# Minibinder variants against a TROVE domain-containing protein

The target is a TROVE domain-containing protein from Actinomycetes.

Target sequence: MRRSGSQFGLTDEQWAAAVGEVREVILDAAYDRRMTWYGEIASKVSAVRLDPHSSLMNYLLGAVFAGEHEAGRPALTSIVTHKHGDKEPGLGFYEMARDLGYRFEEPYVFWAKQVQDVFKLHGRPDRHI

Starting binder: MKEEILEVVFILILLMEKTEGGKYAKEREKKLKELQKLYLEALKSEEGYESLKEFIKSVDYKSISESKSINKAFILLNKEIAME

All structures and binding effects here are computed, and only experiments could confirm them.

## The helix faces around target Tyr108

Ala73Glu, in binder helix 4, leaves predicted binding about level with the starting design, which remains the baseline. Alanine rests against target Tyr108, whereas glutamate finds no stable partner. The binder also docks differently, so the variant says little about how glutamate would fit the original arrangement.

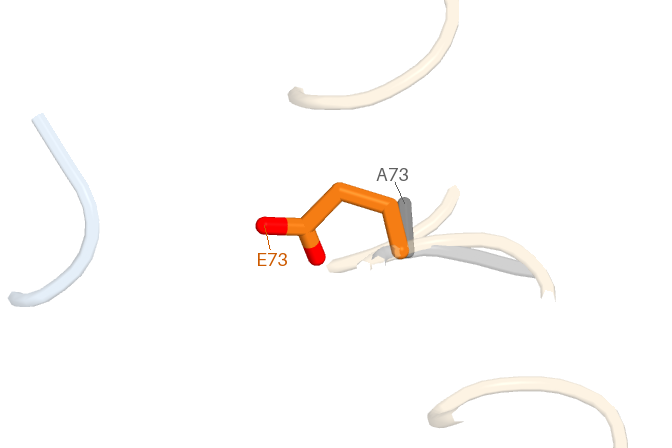
Ala73Glu, with the old binder overlaid on the new pose, the old side chain gray and the new orange; target residues, blue elsewhere, are too distant to draw. Throughout, dashed lines are the polar contacts of just the one model drawn; the discussion ignores those that don't recur across predictions.

Phe10Ser + Ile11Phe, in helix 1, gives a predicted loss. In the baseline, binder Phe10 contacts target Val115, Gln116, Phe119 and Ile129, while Ile11 meets target Tyr108, Trp111, Ala112 and Val115. The variant cannot be placed reliably, so lost hydrophobic contact at position 10 and crowding at 11 are only possible explanations.

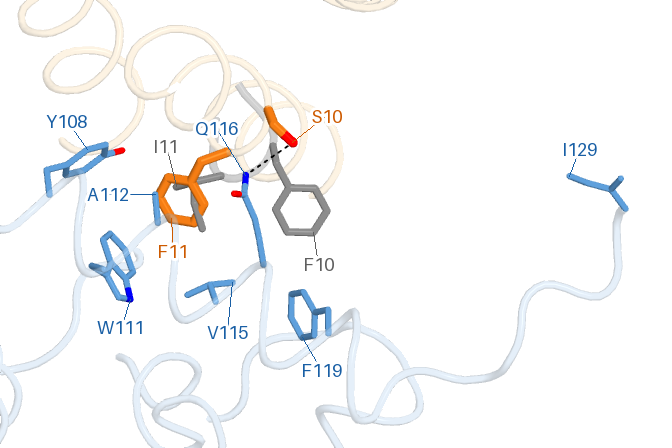
Phe10Ser + Ile11Phe with target Tyr108, Trp111, Val115, Phe119 and their neighbours.

Ala73Gly brings a large predicted gain and becomes the baseline. Removing the methyl group leaves only a glancing contact with target Tyr108. That methyl may have been an obstacle, keeping helix 4 from settling against the tyrosine.

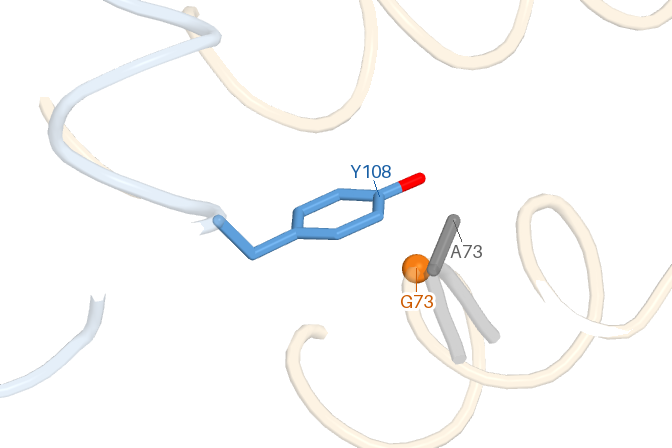
Ala73Gly beside target Tyr108.

Ile11Leu yields a predicted gain and is kept. Leucine meets the same target residues, Tyr108, Trp111, Ala112 and Val115, while binder Ser69 loses contact with target Glu88. The contacts do not explain the gain, although leucine generally suits a helix better than the β-branched isoleucine.

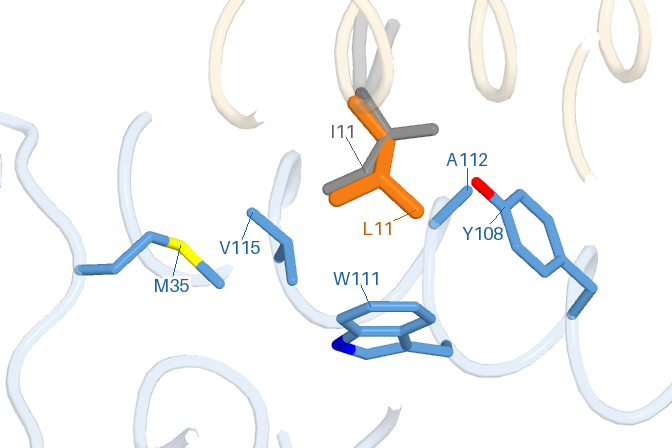
Ile11Leu among target Met35, Tyr108, Trp111, Ala112 and Val115.

Gly73Ala causes a large predicted loss, so glycine stays. The restored methyl again lies against target Tyr108, and an added contact between binder Leu15 and target Lys87 does not compensate. This reversal supports the inference that the tyrosine needs room.

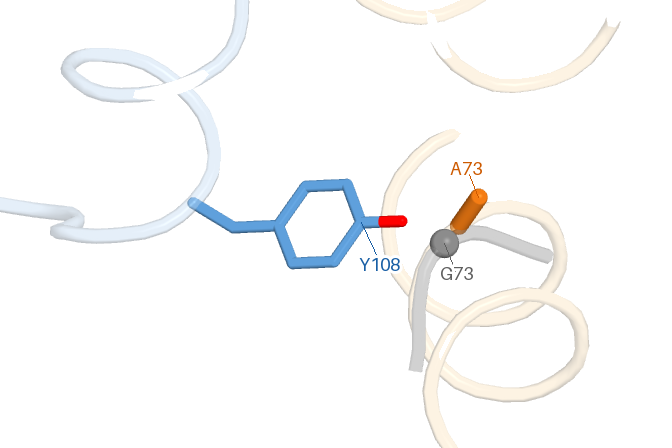
Gly73Ala beside target Tyr108.

## Helix 1 and its flanking contacts

With Glu7Ala, the binder makes a predicted gain, and the mutation is carried forward. Alanine preserves the contacts with target Ala112 and Lys113, while binder Glu4, a turn away, forms a salt bridge to that lysine. The new pairing and alanine's strong helix preference may both contribute.

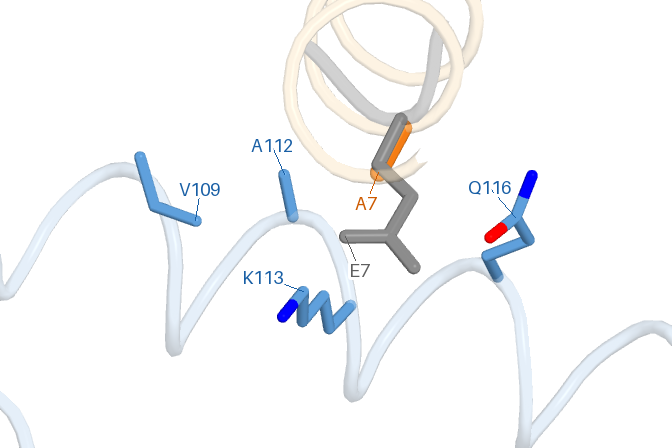
Glu7Ala with target Val109, Ala112, Lys113 and Gln116.

Leu6Gln + Leu15Trp + Tyr39Thr + Lys72Leu produces a large predicted loss and is dropped. Position 6 stays marginal, and tryptophan at 15 adds target Met35 to its contacts with Lys87 and Trp111. However, threonine at 39 in helix 2 no longer reaches target Ile129, and leucine at 72 in helix 4 forfeits the salt bridge to target Glu88. Binder Leu11 also parts from target Val115. No single mutation can be assigned the blame.

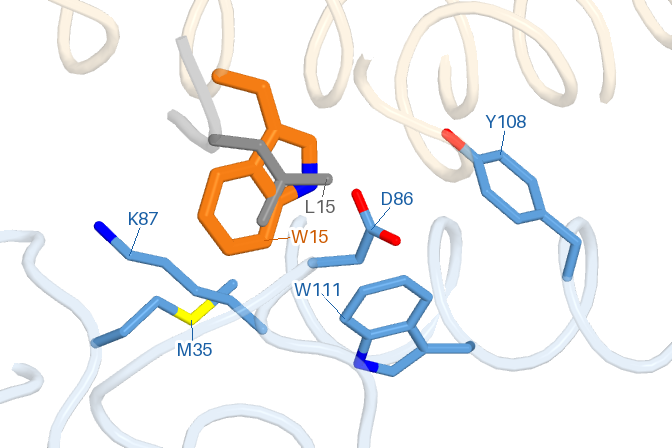
Leu15Trp with target Met35, Asp86, Lys87, Tyr108 and Trp111.

Leu14Ala + Glu80Tyr gives a predicted gain and sets the new baseline. Position 14 exchanges contact with target Phe119 for Met35. In helix 4, tyrosine reaches target Val109, where glutamate had no lasting partner. Binder Glu3, Thr19 and Leu40 also engage target Lys113, Lys87 and Ile129, respectively. Covering the nonpolar valine with a ring plausibly helps, but neither mutation is tested alone.

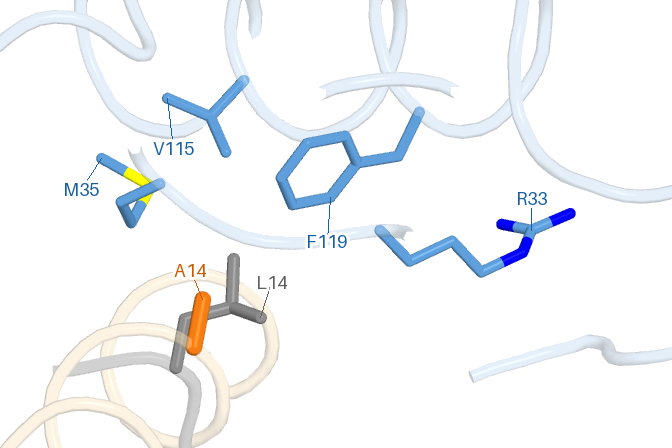
Leu14Ala with target Arg33, Met35, Val115 and Phe119.

Leu11Gly + Lys18His is predicted to be neutral and is not adopted. Glycine only grazes target Trp111 and Ala112. Histidine keeps lysine's contact with target Met35, adds Trp37, and trades a hydrogen bond to Thr81 for one to the His82 backbone. These contacts may offset the loss of leucine and of polar interactions elsewhere, or position 11 may need little bulk.

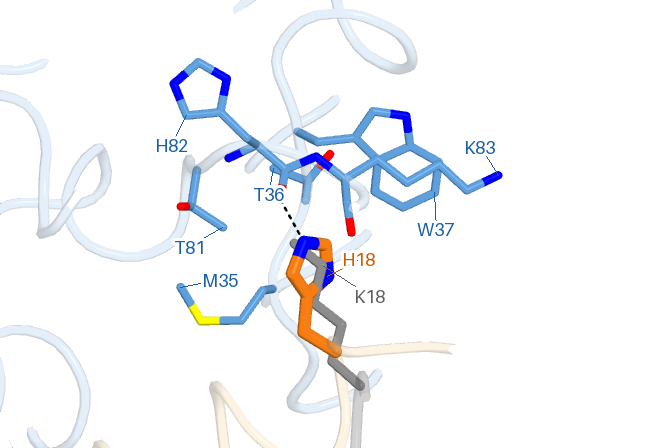
Lys18His with target Met35, Trp37, Thr81, His82 and their neighbours.

## Contacts near target Lys87 and Ile129

Thr19Glu, in the loop after helix 1, makes no appreciable predicted difference, and threonine stays. Despite its complementary charge, glutamate only brushes target Lys87, to which threonine was hydrogen-bonded. Elsewhere, binder Glu17 gains a salt bridge to target Arg127 and binder Ile13 leaves target Ile129, so the changes may cancel.

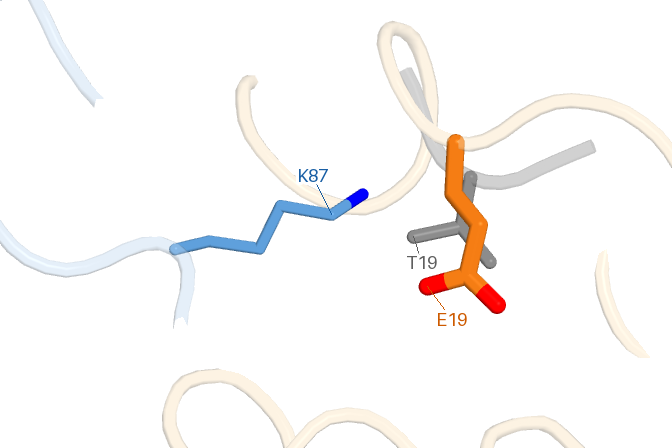
Thr19Glu beside target Lys87.

Phe10Asp + Thr19Glu results in a predicted loss and is set aside. Aspartate hydrogen-bonds to target Gln116 but gives up the ring's contacts with Val115, Phe119 and Ile129. Because Thr19Glu is neutral alone and loses the same hydrogen bond here, Phe10Asp is the likely cause. A short, charged side chain is a poor match for this largely hydrophobic patch.

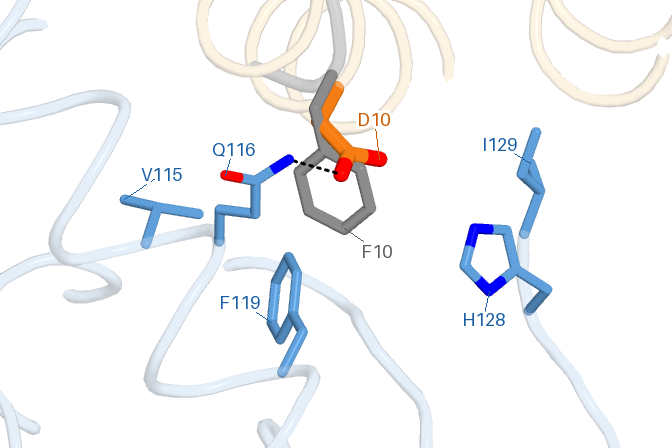
Phe10Asp with target Val115, Gln116, Phe119, His128 and Ile129.

After Leu40Lys, in helix 2, predicted binding is essentially unchanged and the baseline stands. Leucine lies against target Ile129, whereas lysine merely skims it and His128. This contact appears dispensable, perhaps because binder Phe10 and Tyr39 also cover the isoleucine.

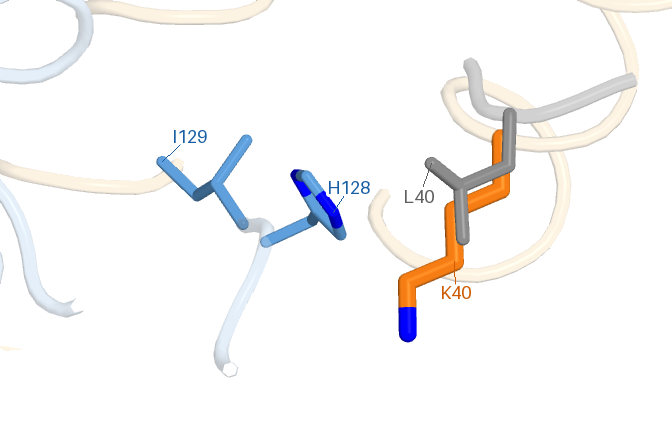
Leu40Lys near target His128 and Ile129.

## The target helix from Tyr108 to Val115

Gly73Gln leads to a large predicted loss, and glycine is retained. In the current baseline, the Gly73 backbone hydrogen-bonds to target Tyr108. Glutamine replaces that bond with side-chain contact, and binder Val8 and Leu11 both lose touch with the tyrosine. As with alanine, a side chain here seems to obstruct a close fit.

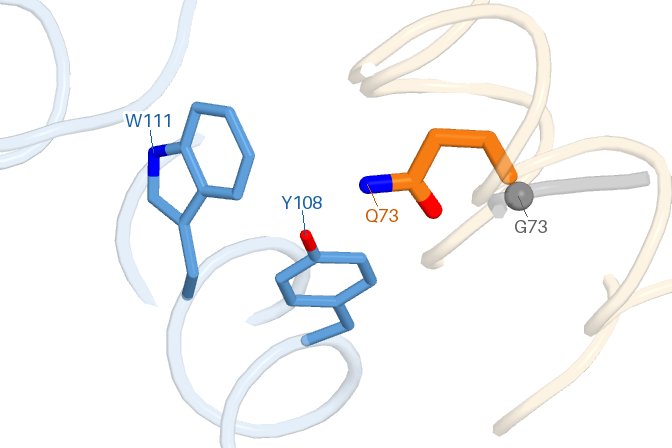
Gly73Gln with target Tyr108 and Trp111.

For Glu3Asp + Leu11Phe + Leu12Val + Leu15Arg, all in helix 1, the result is a large predicted loss, and none is kept. The shorter aspartate loses the salt bridge to target Lys113, and arginine at 15 contacts target Lys87 instead of Trp111, bringing like charges together. Position 12 remains peripheral. Phenylalanine keeps leucine's partners, but binder Ala7, Phe10 and Lys18 lose target Ala112, Val115 and Met35, respectively. The larger ring may displace the helix, though its effect cannot be separated from the others.

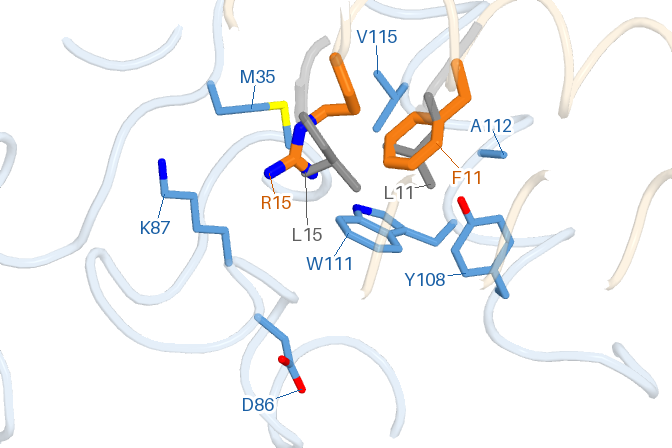
Leu11Phe + Leu15Arg with target Lys87, Tyr108, Trp111, Ala112 and their neighbours.

Leu11Ala + Ala14Met + Lys18Ala + Ser69Phe delivers a predicted gain and becomes the baseline. Alanine at 11 releases target Tyr108 but holds Trp111, Ala112 and Val115. Methionine at 14 spans target Met35 and Phe119, while alanine at 18 keeps Met35 without the hydrogen bond to Thr81.

In helix 4, serine at 69 touched target Lys87 and made a backbone hydrogen bond to Tyr108. Phenylalanine keeps both, adds a backbone bond to target Asp86, and nestles against Glu88, Pro89, Tyr108 and Trp111. Binder Ser67 and Lys68 also hydrogen-bond to Asp86, although binder Thr19 and Lys72 lose their polar links to target Lys87 and Glu88. The ring may use space freed at position 11, but the gain belongs to the combination.

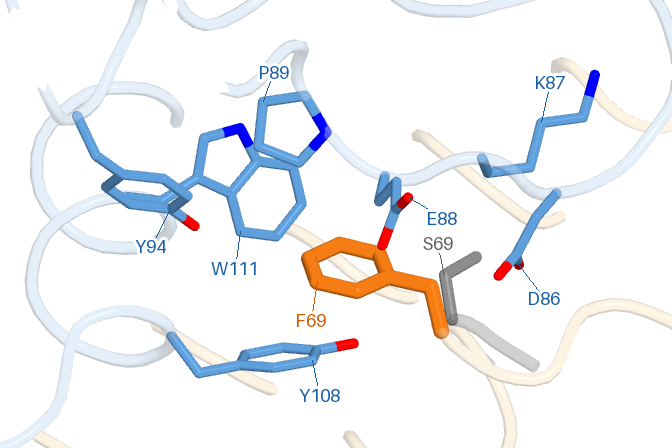
Ser69Phe with target Asp86, Lys87, Glu88, Pro89, Tyr94, Tyr108 and Trp111.

Glu4Asp, near the start of helix 1, has a neutral predicted effect and is not carried forward. Aspartate maintains both the contact with target Val109 and the salt bridge to Lys113. Binder Glu3 disengages from that lysine, suggesting that an acid at position 4 can suffice.

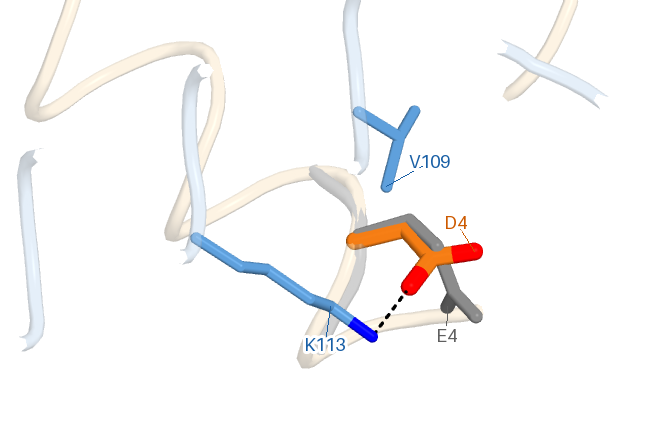
Glu4Asp with target Val109 and Lys113.

## The whole interface

The best design shows a large predicted gain over the start and has a confidently modelled interface. Relative to the starting sequence, it carries Glu7Ala + Ile11Ala + Leu14Met + Lys18Ala + Ser69Phe + Ala73Gly + Glu80Tyr.

Final binder: MKEEILAVVFALIMLMEATEGGKYAKEREKKLKELQKLYLEALKSEEGYESLKEFIKSVDYKSISESKFINKGFILLNKYIAME

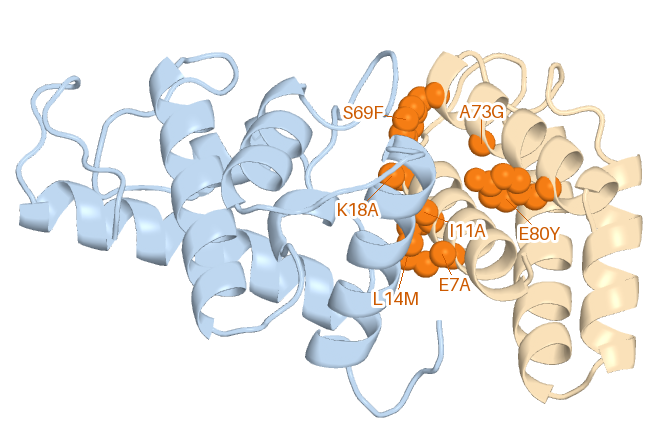
The final complex, with the target pale blue, the binder pale orange and side chains that differ from the start as orange spheres.

The predictions favor a binder whose helices 1 and 4 fit closely around target Tyr108 and the adjoining hydrophobic surface. The clearest preference is glycine at binder position 73, followed by a large nonpolar residue such as phenylalanine at 10. Alanine is favored at 7, with an acid at 4 to pair with target Lys113. At 11, leucine is preferred to isoleucine, and alanine works alongside Met14 and Phe69. Support for binder Met14, Phe69 and Tyr80 comes only from combined mutations, as does the case for keeping Leu15, Tyr39 and Lys72. Positions 19 and 40 tolerate the charged residues tried. The predictions argue against any side chain at 73, small polar or charged residues at 10 and, less certainly, a bulky ring at 11.